# HC and LC mutations against an AAA ATPase from the Pseudomonas syringae group

Target, an AAA ATPase from the Pseudomonas syringae group (possibly one domain of it): MDYRRIRGMDSGQRLAFEELVCQLARREPPAADAEFKRIEGAGGDGGIEAYWLLSDGSEIGYQAKYYLKAGDIDWANIDDSVKRALQSHPSLTKYVVALACDLTDRSGKQGGGRRGWEHWEAHKEKWTSYVPSDQTVEFVPWTASDLTH

Starting antibody Fv, HC and LC each numbered sequentially from 1: VH: EVQLQESGPSLVKPSQTLSLTCSVTGDSVTRRYWSWIRKFPGNKLEYMGYIDPYGYTFYHPSLKSRISITRDTSKNQYYLQLNSVTTEDTATYYCARFPYGYWGQGTSVTVSS VL: DIVLTQSPATLSVTPGDSVSLSCRASQSIEDLLHWYQQKSHESPRLLIKYADTLHSGIPSRFSGSGSGTDFTLSINSVETEDFGMYFCQQVFSNTKTFGGGTKLEIK

Structure prediction before any mutation:
């Protein structure tokens, strides 16, 4: 499915992408008895769109970040969302960042930039540092290629 | 409390393999990025590489043909193996957890005939 | 291939002075830079992470600033225990390059 062709949610393509990510997450329960929860409301969470609540109380959270090119990714914005997610959801064990692009492209204007995967790894190391020492969170990208399956 | 401690030989002959162990308490070697870093005479620090939570490794390109980082999750240890050492590999070797707030005390390794 | 150039190589000061140490990257590294102190016969001690975030347990007289290519470690009112080596490290690329260090010594 090409989410760039999804006809609007009220606020346009960003909201349509968020809805797609939530629908994809809902279709893949991590366990038979897990409960899917959608975060709603103005002024919202800012860290996740939806999560699975597992029977042991752990959570798998999903955040949609509508970037169509790896070079356009605002990594500081993602960093802030990770911080908010960890503060609001101390039971997270997995955090999925869905992107509307693949991470294989070089970023940067001068042609000597890094691939999106290298940026991902550097920021994943940074996000790991936000996690309390007695907790573990897996950070997983859902790229454009992942979302088309 | 997280603690790291290096162990291994203090003297290795040229052309041999340097093998070091990092023993970890207070954390799991499966949850973070675990690194090897060395300090040469003259206070130059060199990042050598890491093993990530899933067992994937990164090695500094200058060492790529000679270095191996592995782990044993049942012992909560991770290891450095550096093949074909020369006197230029003489250094203090540290294990450290990213973001490098936790370091071992360091182990001094001399490569000499 | 990211080079970090620290200056000055040596800085001689009297306790109570305020100082700034420089780290310059050969290309932009965003804010992905750490600062360490290392005293003789000790392991490196993380002071500042991600350019400006004080690590837990580090005295507030230490602070960091900068982004992109130019970074500064500041020490307000140097104390006798602050003398030693200071290193910057980039964590933008997996090579995780260290700077050459600045020695802070008593005048």
């Amino acid at each position: 499915m090409d989410y760039r062709r999804i006809r609007g949610m009220d606020s346009g393509q960003r909201l349509a992408f968020e809805e797609l990510v939530c629908q994809l997450a809902r279709r893949e329960p991590p366990a038979a008895d897990a409960e899917f929860k959608r975060i709603e409301g103005a002024g919202g969470d800012g860290g996740i769109e939806a999560y699975w609540l597992l029977s042991d109380g752990s959570e798998i959270g999903y955040q949609a970040k509508y970037y169509l090119k790896a070079g356009d990714i605002d990594w500081a914005n993602i960093d802030d969302s990770v911080k908010r997610a960890l503060q609001s959801h101390p039971s997270l064990t997995k955090y999925v960042v869905a992107l509307a692009c693949d991470l294989t492209d070089r970023s940067g204007k001068q042609g000597g930039g890094r691939r999106g995967w290298e940026h991902w790894e550097a920021h994943k190391e940074k996000w790991t540092s936000y996690v309390p020492s007695d907790q573990t969170v897996e950070f997983v990208p859902w790229t454009a290629s992942d979302l088309t399956h | 409390e997280v603690q790291l401690q290096e162990s291994g030989p203090s003297l290795v002959k040229p052309s041999q393999t340097l093998s070091l162990t990092c023993s970890v308490t207070g954390d799991s070697v499966t949850r973070r990025y675990w690194s090897w870093i060395r300090k040469f005479p003259g206070n130059k620090l060199e990042y050598m590489g890491y093993i990530d939570p899933y067992g994937y490794t990164f090695y500094h390109p200058s060492l790529k043909s000679r270095i191996s980082i592995t782990r044993d999750t049942s012992k909560n240890q991770y290891y450095l193996q550096l093949n074909s050492v020369t006197t230029e590999d003489t250094a203090t070797y540290y294990c450290a957890r990213f973001p490098y707030g936790y370091w071992g005390q360091g182990t001094s390794v001399t490569v000499s005939s | 291939d990211i080079v970090l150039t620290q200056s000055p190589a040596t800085l001689s000061v009297t306790p109570g002075d305020s100082v700034s140490l420089s780290c310059r990257a050969s290309q932009s590294i965003e804010d992905l830079l750490h600062w360490y102190q290392q005293k003789s016969h000790e392991s490196p001690r993380l002071l500042i992470k991600y350019a400006d975030t004080l690590h837990s347990g580090i005295p507030s007289r230490f602070s960091g600033s900068g982004s992109g290519t130019d970074f500064t470690l500041s020490i307000n009112s140097v104390e006798t225990e602050d003398f030693g080596m200071y290193f910057c490290q980039q964590v933008f690329s997996n090579t995780k390059t260290f700077g050459g260090g600045t020695k802070l010594e008593i005048k």

Every structure and every binding outcome described here is computed, not measured.

## Round 1: LC K96E

For binding to the target, K96E is predicted to be very harmful. In the parent sequence, LC K96 sits in CDR-L3 and forms a salt bridge with target E125, a helix residue. With E96 in its place, the model no longer settles on a confident way for the antibody to sit on the target. The likely reason is charge: the mutation swaps an attractive pair for two acids that would repel each other. The parent sequence stays as it was.

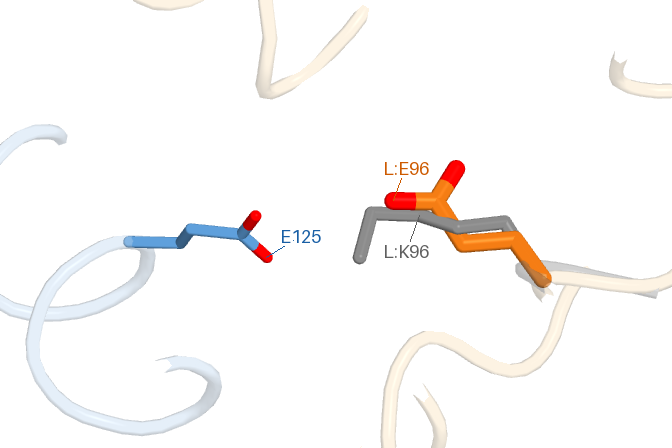
LC K96E laid onto the earlier design's pose, beside target E125 (old side chain gray, new one orange, target blue). Each close-up shows one of several predicted models, with close polar atoms joined by dashes; the description keeps to bonds found in a majority of the models.

## Round 2: LC Y50S

In the Y50S variant, the bond with the target is predicted to be far weaker than in the parent sequence. LC Y50, in CDR-L2, lays its aromatic side chain against target K126. Serine leaves no dependable placement of the antibody in the model. It is small and has no ring, so it probably cannot replace the surface that tyrosine offers the lysine. The mutation is dropped.

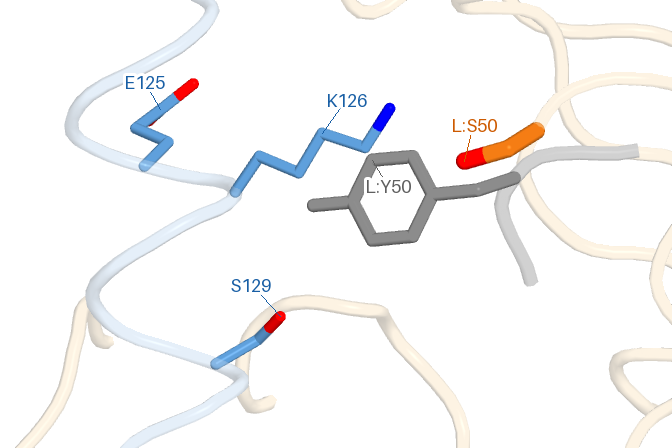
LC Y50S, with target residues E125, K126 and S129.

## Round 3: HC F98W

If F98W goes ahead, the parent sequence is expected to remain by far the better binder of the target. HC F98 is in CDR-H3, where it packs against target E125. Tryptophan is also aromatic, yet the predicted complex loses its definition. Since aromatic character is kept, size is the likelier problem: the larger ring system may not fit the space that phenylalanine fills. F98 stays.

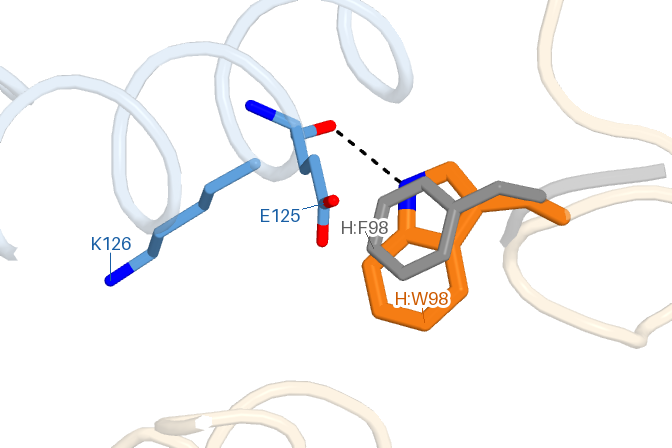
HC F98W, with target residues E125 and K126.

## Round 4: HC P99K

Predicted binding strength for the P99K variant is far lower than for the parent sequence. HC P99, next to F98 in CDR-H3, packs on target S129 near the end of the helix. With lysine here, no reliable arrangement of the two partners emerges. A long, positively charged side chain replaces a compact, nonpolar one, and it may be poorly placed with target K124 and K126 in the same region. The parent sequence is kept.

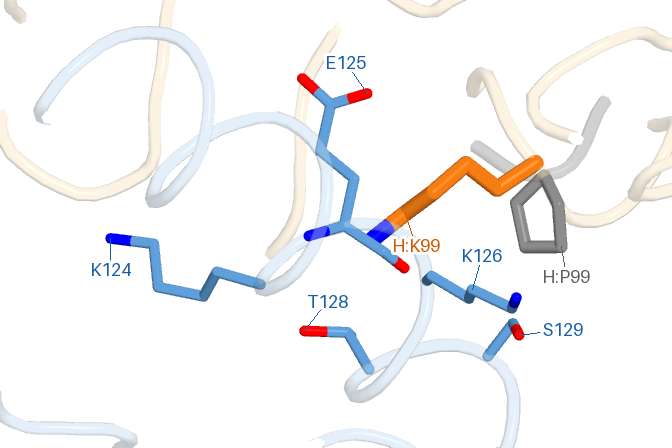
HC P99K, with target residues K124, E125, K126, T128 and S129.

## Round 5: LC Y50E

Y50E yields a binder that, compared to the parent sequence, is predicted to grip the target less firmly. This is the CDR-L2 position that packs on target K126. On charge alone, glutamate might look attractive opposite a lysine, but the model finds no trustworthy pose for it. As with serine, the aromatic ring is gone, and a possible charge attraction apparently does not make up for it. Y50 remains.

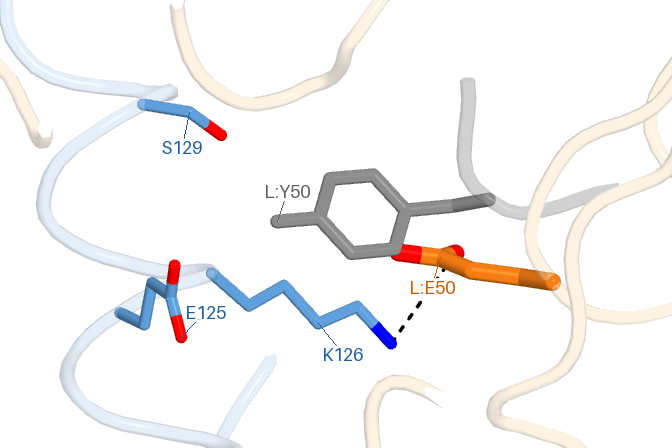
LC Y50E, with target residues E125, K126 and S129.

## Round 6: LC E30D

For binding to the target, E30D is predicted to be beneficial. LC E30, in CDR-L1, hydrogen-bonds to target H123. D30 hydrogen-bonds to H119 instead, on the same stretch of helix. Elsewhere, HC Y33 gives up its hydrogen bond to target E121 and packs on T128, while LC F92 now packs on E118. Aspartate keeps the negative charge on a shorter side chain, which may suit the histidines better at this distance, though the other shifts could contribute too. E30D is carried forward, and the design containing it becomes the parent sequence.

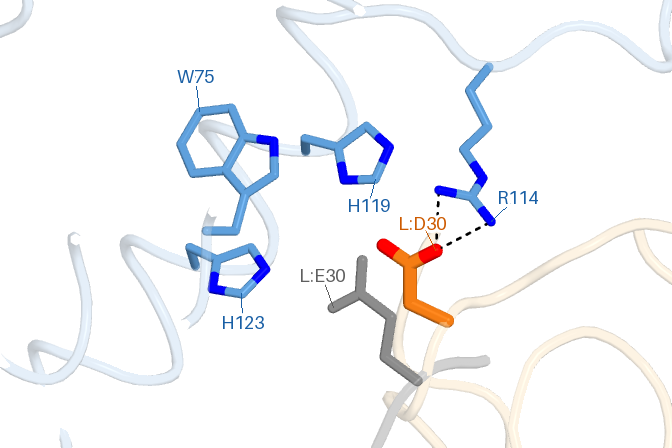
LC E30D, with target residues W75, R114, H119 and H123.

## Round 7: HC P99S

In the P99S variant, the bond with the target is predicted to be weaker than in the parent sequence. HC P99 now makes only slight contact with target S129, and S99 does much the same. On the light chain, D30 gains a hydrogen bond to H123, L32 packs on A122, and D31 comes close to target D79, an acid like itself. These contacts don't clearly explain the drop. One possibility is that serine, being more flexible than proline, holds the CDR-H3 loop less firmly. P99 stays.

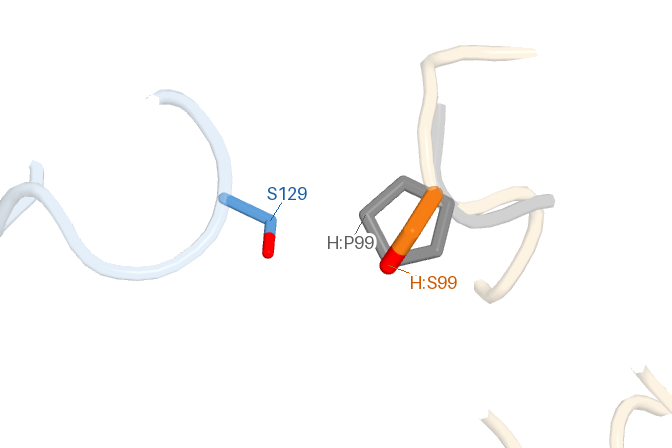
HC P99S, with target residue S129.

## Round 8: LC S93D

If S93D goes ahead, the parent sequence is expected to be the better binder of the target. LC S93, in CDR-L3, lightly touches target E118. Aspartate puts a negative charge close to that glutamate, and the hydrogen bond from the HC R32 side chain to the backbone of target T128 disappears. Repulsion between the two acids is a plausible cause of the loss. The mutation is not kept.

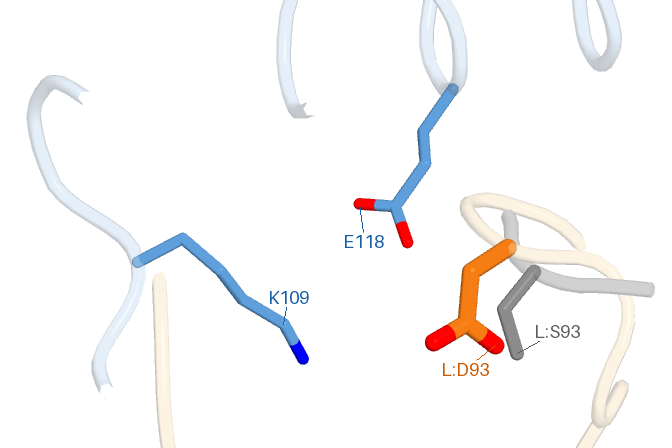
LC S93D, with target residues K109 and E118.

## Round 9: LC Y50K

Predicted binding strength for the Y50K variant is far lower than for the parent sequence. Y50 still packs on target K126 in the new parent, and lysine in its place leaves the model without a convincing complex. Here the ring is lost and a positive charge is set facing another positive charge, so repulsion probably adds to the damage. Y50 is retained.

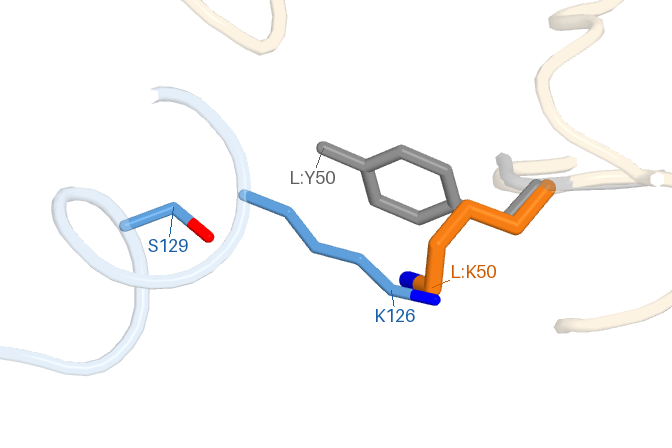
LC Y50K laid onto the earlier design's pose, with target residues K126 and S129.

## Round 10: LC L32V

L32V yields a binder that, compared to the parent sequence, is predicted to grip the target far less firmly. LC L32, in CDR-L1, makes light contact with target A122 and H123. Valine is also nonpolar, but the predicted binding arrangement becomes uncertain. Its side chain is shorter, so it may not reach the helix as leucine does. That is a large penalty for so small a change, and the light contacts alone don't fully account for it. L32 stays.

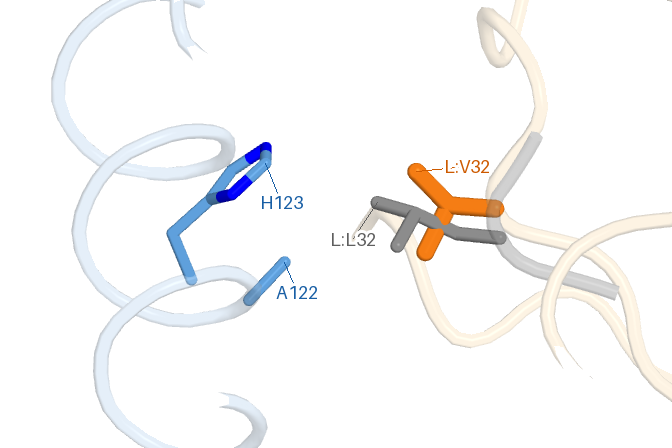
LC L32V, with target residues A122 and H123.

## Round 11: LC Y50R

For binding to the target, Y50R is predicted to be very harmful. Arginine is long enough to cover a fair amount of surface, yet no dependable pose results. Like lysine, it brings a positive charge towards target K126 and lacks tyrosine's aromatic ring, which is the likely explanation. The parent sequence is unchanged.

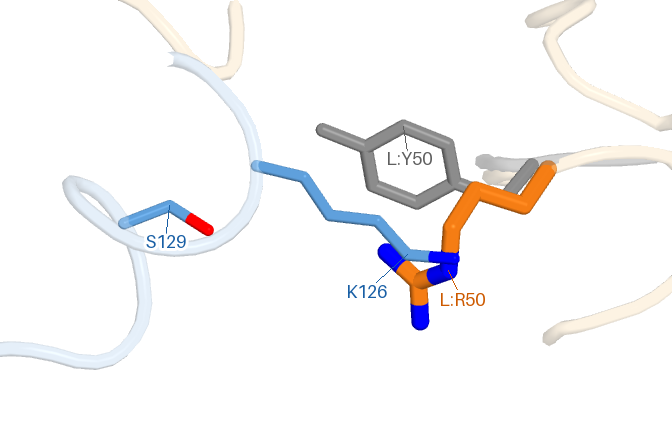
LC Y50R laid onto the earlier design's pose, with target residues K126 and S129.

## Round 12: HC Y33K

In the Y33K variant, the bond with the target is predicted to be far stronger than in the parent sequence. HC Y33, in CDR-H1, packs on target E125 and T128. K33 gives up the T128 contact but still packs on E125 and adds a salt bridge to it. LC D30 also gains a hydrogen bond to H123 and packs on it, while LC D31 comes close to target D79, a pairing of like charges. The new attraction between lysine and glutamate is the most likely source of the gain. Y33K is carried forward, joining E30D in the parent sequence.

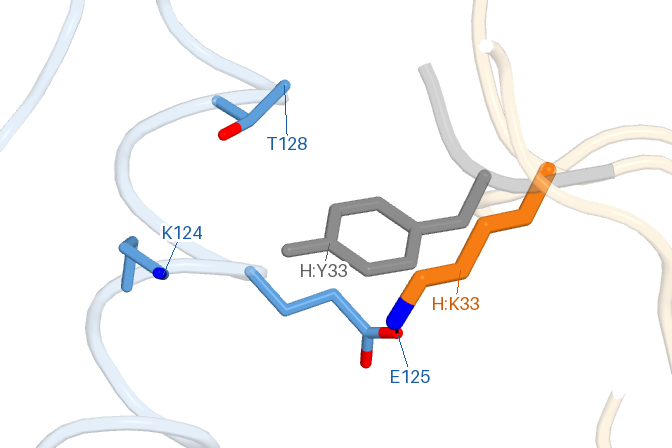
HC Y33K, with target residues K124, E125 and T128.

## Round 13: LC V91L

If V91L goes ahead, the parent sequence is expected to be outperformed as a binder of the target. LC V91, in CDR-L3, only grazes target E125. L91 does the same and also reaches A122. Leucine is slightly larger, which may fill a little more nonpolar space, but contacts this light explain the improvement only in part. V91L is carried forward into the parent sequence.

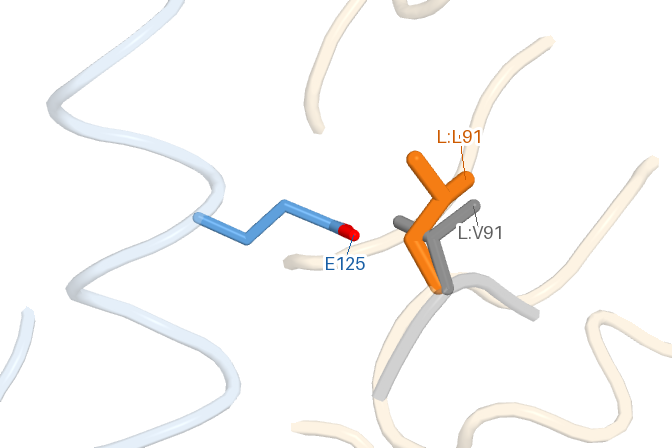
LC V91L, with target residue E125.

## Round 14: HC D27Y

Predicted binding strength for the D27Y variant is about level with that of the parent sequence. HC D27, in CDR-H1, hydrogen-bonds to target S133, a loop residue. Y27 hydrogen-bonds to the backbone of S133 and packs on it as well. Its neighbors shift: HC R31 gains a hydrogen bond to the backbone of Q135 but stops packing on S133, and HC R32 loses both its hydrogen bond to the T128 backbone and its packing on S133. The larger tyrosine probably takes over space the arginines were using, so gains and losses roughly cancel. D27 is kept.

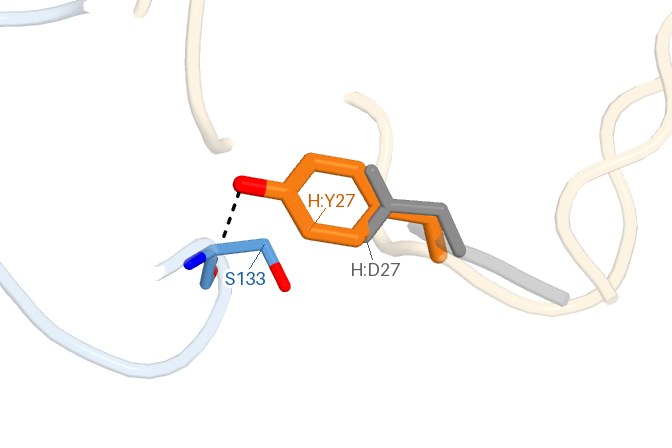
HC D27Y, with target residue S133.

## The overall best design

The best design combines LC E30D, HC Y33K and LC V91L. It is predicted to bind far better than the starting antibody, in a confidently modelled complex.

Best design, HC and LC: VH: EVQLQESGPSLVKPSQTLSLTCSVTGDSVTRRKWSWIRKFPGNKLEYMGYIDPYGYTFYHPSLKSRISITRDTSKNQYYLQLNSVTTEDTATYYCARFPYGYWGQGTSVTVSS VL: DIVLTQSPATLSVTPGDSVSLSCRASQSIDDLLHWYQQKSHESPRLLIKYADTLHSGIPSRFSGSGSGTDFTLSINSVETEDFGMYFCQQLFSNTKTFGGGTKLEIK

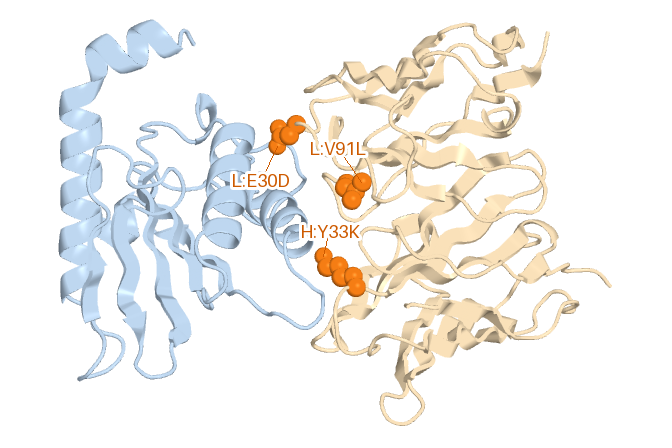
The whole final complex, target pale blue and binder pale orange, with the side chains that differ from the start as orange spheres.

## What this target wants from a binder

The predictions favor a binder centered on the target helix that carries E118 to S129. Its clearest demand is for positive charge at E125. In the final model, HC K33 and LC K96 both form salt bridges with it, and reversing the charge at LC 96 is predicted to be very costly.

Beside it, K126 favors an aromatic partner. LC Y50 outperforms serine, glutamate, lysine and arginine in the predictions, so neither small size nor charge of either sign replaces the ring. Other aromatic residues are untested there.

The histidines H119 and H123 favor a short acid at LC 30, where aspartate is predicted to do better than glutamate. Near E118, added negative charge is best avoided, as LC S93D suggests.

Fit matters in the nonpolar and aromatic positions. The predictions favor phenylalanine over tryptophan at HC 98, proline over lysine or serine at HC 99, and leucine over valine at both LC 32 and LC 91, although the contacts only partly explain the leucine preferences.

At the edge, around S133, HC 27 tolerates either aspartate or tyrosine. A new contact there is worth little if it costs the neighboring arginines theirs.